The target was the dihydrolipoyllysine-residue acetyltransferase component of a bacterial pyruvate dehydrogenase complex.

Target sequence: MSNIVEVRMPKYPECWETCGNCGSGEVVIQTLLVRPGDEIGRDDTILVLETGKVALDIPSPQAGRVVGVFVDEGDLVAEGQLLLTIELA

Starting antibody Fv, numbered sequentially along each chain: VH: QVQLVQSGAEVKKPGASVKVSCKASGYTFTDYYIHWVRQAPGQGLEWMGYINPKDGKTKYAQNFQDRVTMTRDTSISTAYMELSRLRSDDTAVYYCARFLSFDDDDDEDYWGQGTTVTVSS VL: DIVMSQSPSSLSASVGDRVTITCKSSQSISDNWFAPFAMAWYQQKPGKSPKLLIYWGKNRASGVPDRFSGSGSGTDFTLTISSLQPEDFATYYCQQSWEGTTFGQGTKLEIK

The two are predicted to dock like this:
Amino acid sequence: MSNIVEVRMPKYPECWETCGNCGSGEVVIQTLLVRPGDEIGRDDTILVLETGKVALDIPSPQAGRVVGVFVDEGDLVAEGQLLLTIELA
Amino acid sequence: QVQLVQSGAEVKKPGASVKVSCKASGYTFTDYYIHWVRQAPGQGLEWMGYINPKDGKTKYAQNFQDRVTMTRDTSISTAYMELSRLRSDDTAVYYCARFLSFDDDDDEDYWGQGTTVTVSS
Amino acid sequence: DIVMSQSPSSLSASVGDRVTITCKSSQSISDNWFAPFAMAWYQQKPGKSPKLLIYWGKNRASGVPDRFSGSGSGTDFTLTISSLQPEDFATYYCQQSWEGTTFGQGTKLEIK
């Protein structure tokens, strides 16, 4: 209970805005691979982001049990947004 | 077809200024940042800064902050880089570039042909 | 500013060789999934403008052969050419666009 970690969208690189198309850079949850209660290992793919040109597989930063999931497939996501919570082993 | 065409070679004396132009065609000029990169003879690539042509916002590399001005004229789809108080070590080829875009179907970057600026007494 | 330290500065190799060029950033980007997105690799031949090879760490630009690959994370990034061809003898630059833009100093790849 006291050992819950948050998984949030990290800071975007500056190039996300300044390379190519101005003012674009929407990031969408393409695939959500975890549910509350799932046991996951470090670096297990937990979701796939659609970033325009490429889909990005997102690895779990920690091993543990998924407690909360705060996004759904098709959601636009922003820097710092809470995605899910993990209870460490 | 995306193309960046730069102004011709320049010969300048120390202390002068140079203004290089970069005319864009084949795309919507105001939708993409323009970067400026220079390369001294036998040396590597050195980023100078960028301009957002939509609103004219700029960011300059620290080494150039006090000497460079980047502007654009959206009516003729042209970006400009002006470097003042020229020194002999500003002798270089100056490139404009449109870096690969994050969210379109285009998997290429685009560079101008380069503008040689020679600074000599 | 982020400094990109590229190694080696020059490299002599034969057609058919596998080569590896490494770039290190001056700042650790330890927990950022998007660190690879800030990384690109360029090829430049004498008298020509640079040409993008690899964008966002590992993606090949249009028309780039599959013998070119990029990898790395954190502070360490690598360009690999799996089997050198005659047209690959050039200078190669890494680029970060995390904060501003910075190029590595270059690696000149020459015929042995």

All structures and binding effects described here came from computed predictions, not laboratory measurements.

The first mutant, light-chain F34L/W98F, seemed in the prediction to enhance affinity. Light-chain Leu34 kept hold of target Pro10, Tyr12 and Pro13 but gave up Met9, Trp16 and Leu49. Light-chain Phe98 preserved a backbone hydrogen bond to target Glu14 and newly rested against Lys11, Tyr12 and Pro13. Smaller side chains may have fitted this target loop better, though neither substitution was tested alone. Both were carried forward.

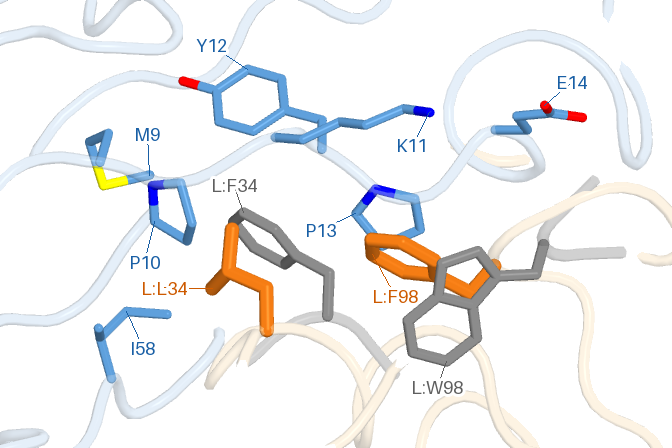
Light-chain F34L/W98F beside target Met9 through Glu14, with old side chains gray, new ones orange and target residues blue. Each close-up shows one of several predicted models, with close polar atoms joined by dashes; the discussion ignores those that don't recur across predictions.

With light-chain N32I/W56Y added, binding was predicted to be poorer. Light-chain Asn32 had touched target Pro10 and hydrogen-bonded to the Lys11 backbone, while nonpolar isoleucine found no lasting partner. Light-chain Tyr56 still reached target Val54 but, unlike the broader tryptophan, missed Lys53. Either loss could have mattered, and the running best stood.

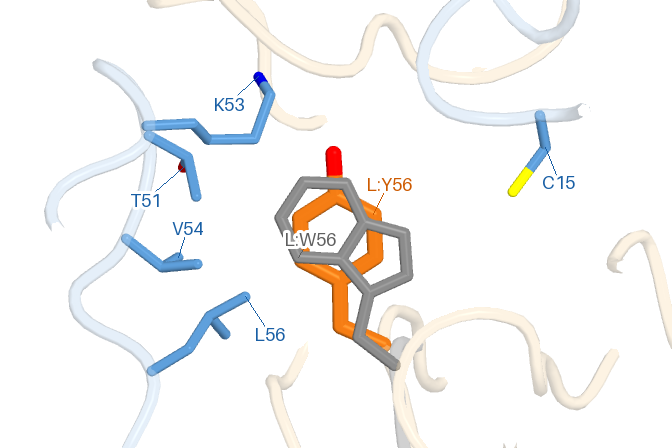
Light-chain W56Y near target Thr51, Lys53 and Val54.

Given heavy-chain K59Y/D106E, predicted binding dropped. Heavy-chain Lys59 had formed a salt bridge with target Glu14, which the uncharged tyrosine only grazed. Heavy-chain Glu106 retained the backbone hydrogen bond to target Lys53. The lost charge pair was therefore the likelier cause, even though heavy-chain Tyr50 picked up a hydrogen bond to target Glu14. Neither substitution was kept.

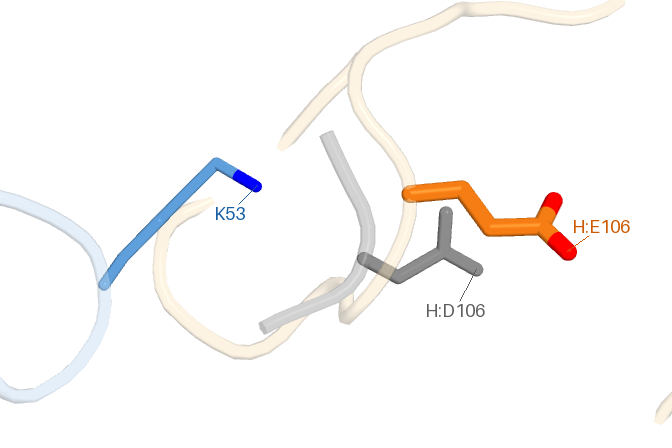
Heavy-chain D106E beside target Lys53.

Heavy-chain F102P pushed modelled binding upward. The phenylalanine had lain against target Trp16, Gly25, Val27 and Thr51, with a backbone hydrogen bond to Asn21, whereas proline met only Val54. Next door, heavy-chain Ser101 traded its hydrogen bond with target Lys53 for one with the Asn21 backbone. These contacts did not explain the gain, though proline may have stiffened the CDR-H3 loop in a useful shape. This mutant became the running best.

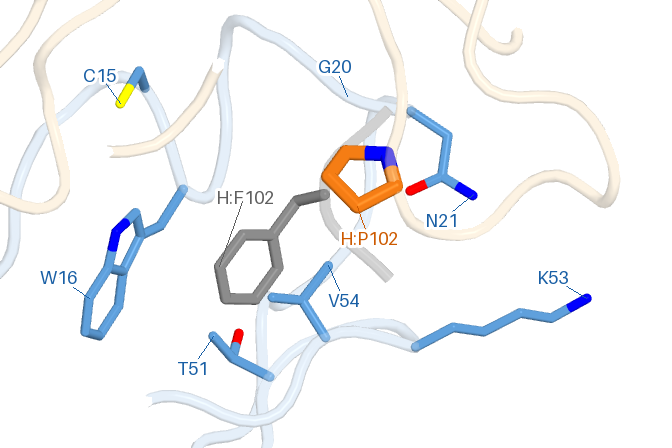
Heavy-chain F102P among target Trp16, Asn21, Thr51 and Val54.

For the binder carrying light-chain I29L/L34F, computed association was strongly disfavored relative to the running best. Light-chain position 29 made no steady contact in either form. The restored light-chain Phe34 added target Met9, Leu49 and Leu56, but light-chain Phe37 lost its backbone hydrogen bond to target Trp16. The larger ring may have displaced its neighbors, or light-chain Leu29 may have reshaped the loop from within. The mutant was discarded.

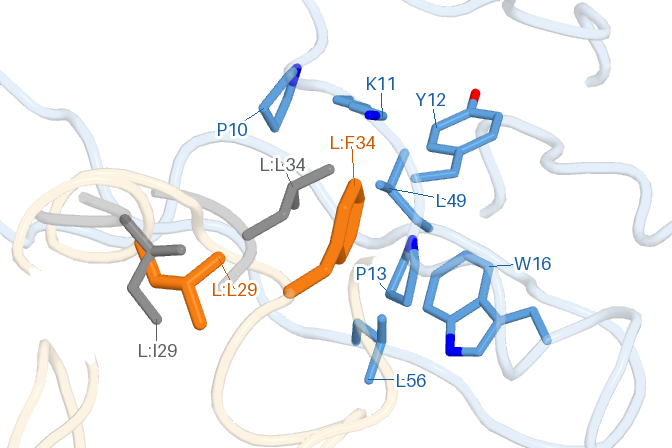
Light-chain I29L/L34F with target Pro10, Tyr12, Pro13, Trp16, Leu49 and Leu56.

What heavy-chain D105G with light-chain F98L did to predicted binding was weaken it. Glycine removed the salt bridge from heavy-chain Asp105 to target Lys53 and probably loosened the loop. Light-chain Leu98 held on to target Pro13 and the Glu14 backbone but fell short of Lys11, which the aromatic ring had reached. The running best was unchanged.

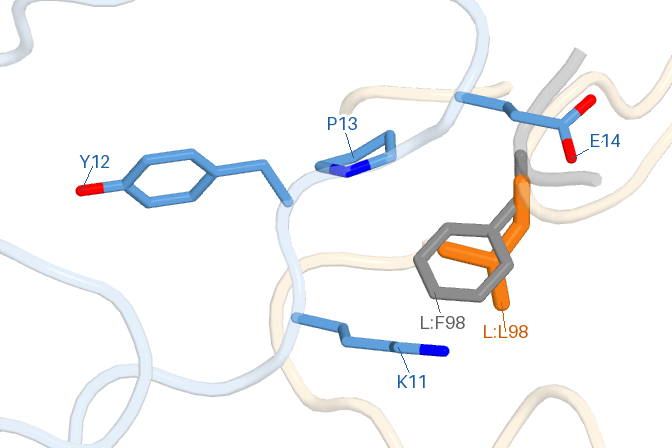
Light-chain F98L beside target Lys11 through Glu14.

Heavy-chain Y33R with light-chain W33F appeared to enhance modelled affinity. Heavy-chain Tyr33 had hydrogen-bonded to target Glu17 and leaned on Thr18 and Cys22. Arginine instead formed a salt bridge with target Glu17 and a hydrogen bond to the Glu14 backbone, a plausible match for this acidic stretch. Light-chain Phe33 stayed on the hydrophobic patch of target Pro10, Ile58 and Pro61, exchanging Met9 and Leu83 for Val7. The credit could not be divided, and both substitutions joined the running best.

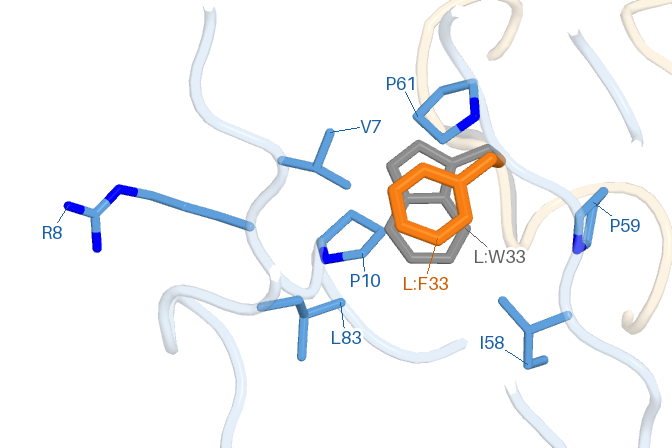
Light-chain W33F against target Val7, Pro10, Ile58, Pro61 and Leu83.

When heavy-chain D104E and light-chain N59F were made, binding was expected to be comparable. Heavy-chain position 104 bonded to target Lys53 through its backbone, which a longer acid could do equally well. Light-chain Phe59 added target Leu56 to the existing Val54 contact, while light-chain Trp56 lost target Cys15. With no clear gain, the pair was left out.

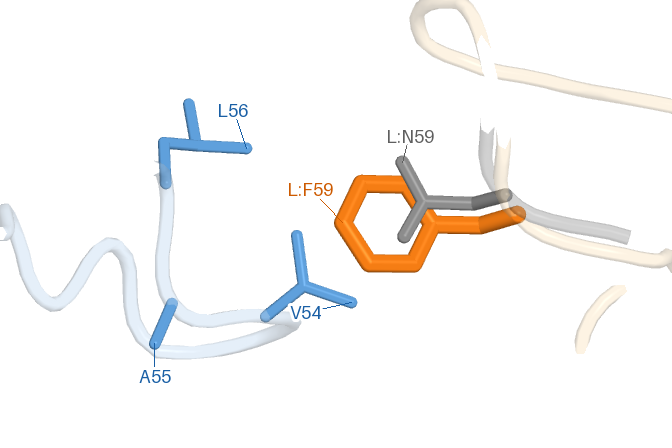
Light-chain N59F near target Val54, Ala55 and Leu56.

Computed binding to the target, given heavy-chain R33Y and light-chain I29L, fell. The returning tyrosine recovered contact with target Thr18 but replaced the Glu17 salt bridge with a hydrogen bond and let go of the Glu14 backbone. That suggested the arginine was useful. However, light-chain Leu29, again without steady target contact, had also appeared in an earlier losing mutant and could have shared the blame. The running best kept its arginine.

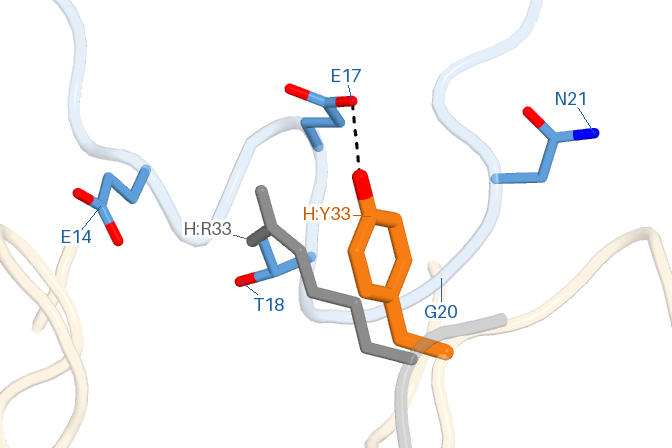
Heavy-chain R33Y beside target Glu14, Glu17 and Thr18.

Light-chain F33M/N59Y pushed predicted binding downward. Light-chain Met33 kept the phenylalanine's partners and added target Met9, while light-chain Tyr59 added target Leu56 and a hydrogen bond to the Ala55 backbone. These gains did not account for the result. A flexible methionine may have suited the patch less than a rigid ring, and contacts slipped elsewhere, including that of light-chain Leu34 with target Ile58. The mutant was set aside.

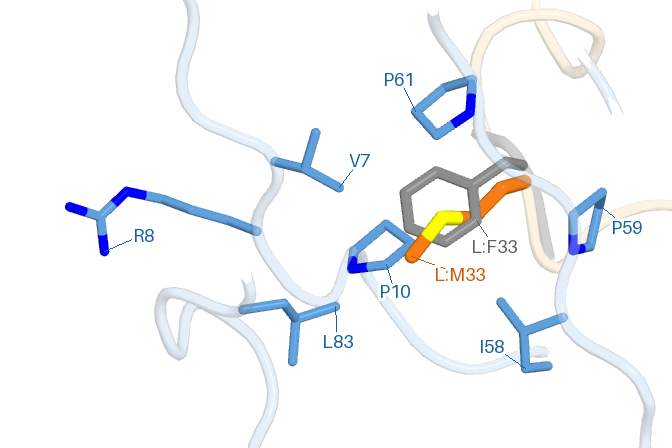
Light-chain F33M against target Val7, Pro10, Ile58 and Pro61.

For the mutant with heavy-chain D103N and light-chain F33P, modelled association was far less favorable than for the running best. Heavy-chain Asn103 touched target Thr18 just as aspartate had. Light-chain Pro33, however, lost target Val7, Ile58 and Pro61, meeting only Pro10 and Pro59. Proline probably covered too little of the patch and may have bent CDR-L1. Neither substitution was retained.

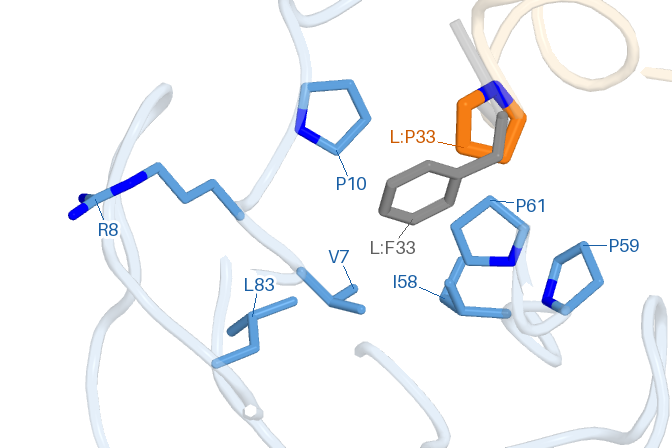
Light-chain F33P with target Val7, Pro10, Ile58, Pro59 and Pro61.

The effect of heavy-chain D103H with light-chain A38F on computed binding was to weaken it greatly. Both positions kept their partners, target Thr18 and Pro13 respectively, but light-chain Leu34 lost target Pro13 and Ile58. A bulky ring replacing alanine may have crowded it out. Like the previous mutant, this one also removed the charge of heavy-chain Asp103, which remained another possible cause. The running best stayed.

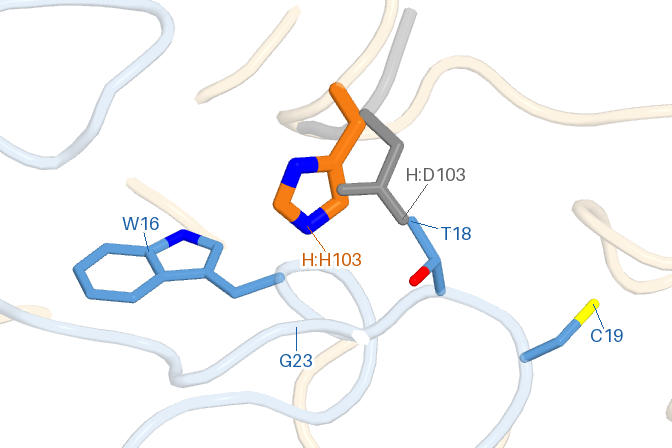
Heavy-chain D103H near target Trp16, Thr18 and Cys19.

Heavy-chain Y50V with light-chain S97W seemed to diminish predicted affinity sharply. Heavy-chain Tyr50 had only brushed target Glu14, and valine had no stable contact. Light-chain Trp97 kept serine's contact and backbone hydrogen bond with target Cys15, gaining nothing for its bulk. Meanwhile, heavy-chain Arg33 shifted toward target Thr18 and lost its salt bridge to Glu17, suggesting that the size changes had disturbed nearby packing. The pair was rejected.

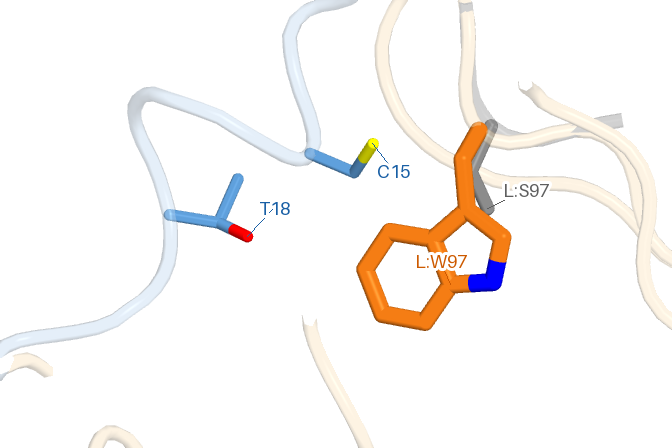
Light-chain S97W beside target Cys15 and Thr18.

With heavy-chain N52D and light-chain F37L in place, binding was expected to be poorer. Heavy-chain position 52 went from skimming target Gly20 to resting on Cys19. Light-chain Leu37 still engaged target Trp16 and Leu56 but no longer reached Ile58 or Pro59, so the ring was probably needed to span that surface. The mutant was not carried forward.

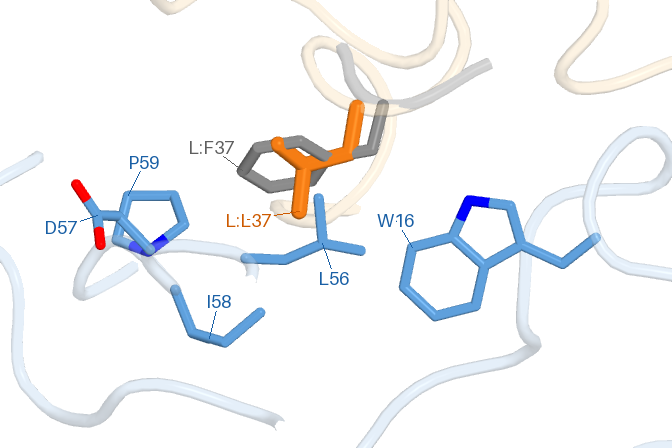
Light-chain F37L among target Trp16, Leu56, Ile58 and Pro59.

Given light-chain F33Q/S97Y, predicted binding dropped steeply. Light-chain Phe33 had covered target Val7, Pro10, Ile58 and Pro61, and light-chain Ser97 had sat against target Cys15. The mutant could not be placed reliably on the target, so its contacts were unknown. A polar amide on a hydrophobic patch and a large ring replacing serine were both plausible liabilities, and neither was adopted.

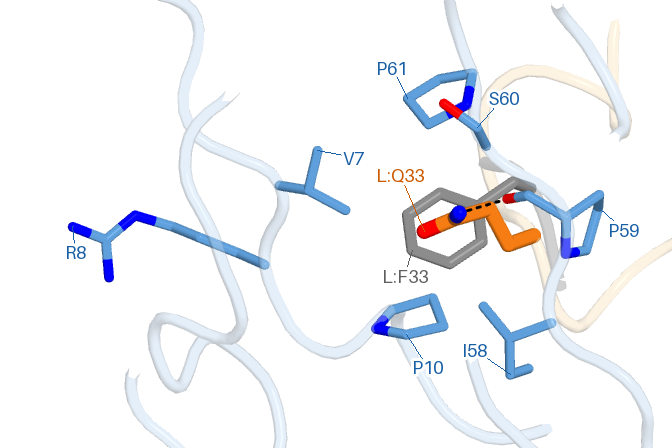
Light-chain F33Q with target Val7, Pro10, Ile58 and Pro61.

The overall best design combined heavy-chain Y33R/F102P with light-chain W33F/F34L/W98F. It was predicted to bind far better than the starting antibody, with a confidently modelled interface.

Final sequence: VH: QVQLVQSGAEVKKPGASVKVSCKASGYTFTDYRIHWVRQAPGQGLEWMGYINPKDGKTKYAQNFQDRVTMTRDTSISTAYMELSRLRSDDTAVYYCARFLSPDDDDDEDYWGQGTTVTVSS VL: DIVMSQSPSSLSASVGDRVTITCKSSQSISDNFLAPFAMAWYQQKPGKSPKLLIYWGKNRASGVPDRFSGSGSGTDFTLTISSLQPEDFATYYCQQSFEGTTFGQGTKLEIK

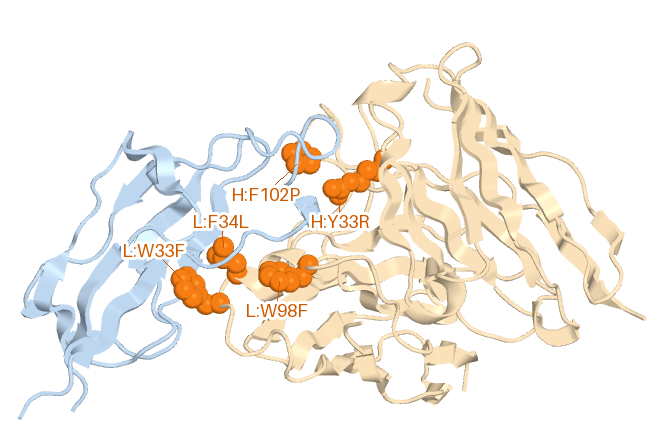
The whole final complex, with the target pale blue, the binder pale orange and side chains that differ from the start as orange spheres.

The predictions favored a hydrophobic light-chain face of carefully matched size. Light-chain Phe33 and Phe37 covered the target surface around Ile58, light-chain Leu34 and Phe98 met the target loop around Pro13, and light-chain Trp56 lay against target Lys53 and Val54. Light-chain Asn32 supplied a hydrogen bond to the target backbone. On the heavy chain, the predictions favored positive Arg33 and Lys59 opposite target Glu17 and Glu14, proline at position 102, and an acidic CDR-H3 around target Lys53.

They disfavored mutants that removed those charges, gave up the aromatic ring at light-chain position 33, 37 or 98, or put bulk at light-chain position 38 or 97. Because nearly all substitutions came in pairs, these preferences remained inferences. Extra contacts at a mutated position were a poor guide on their own, especially when other binder residues lost theirs.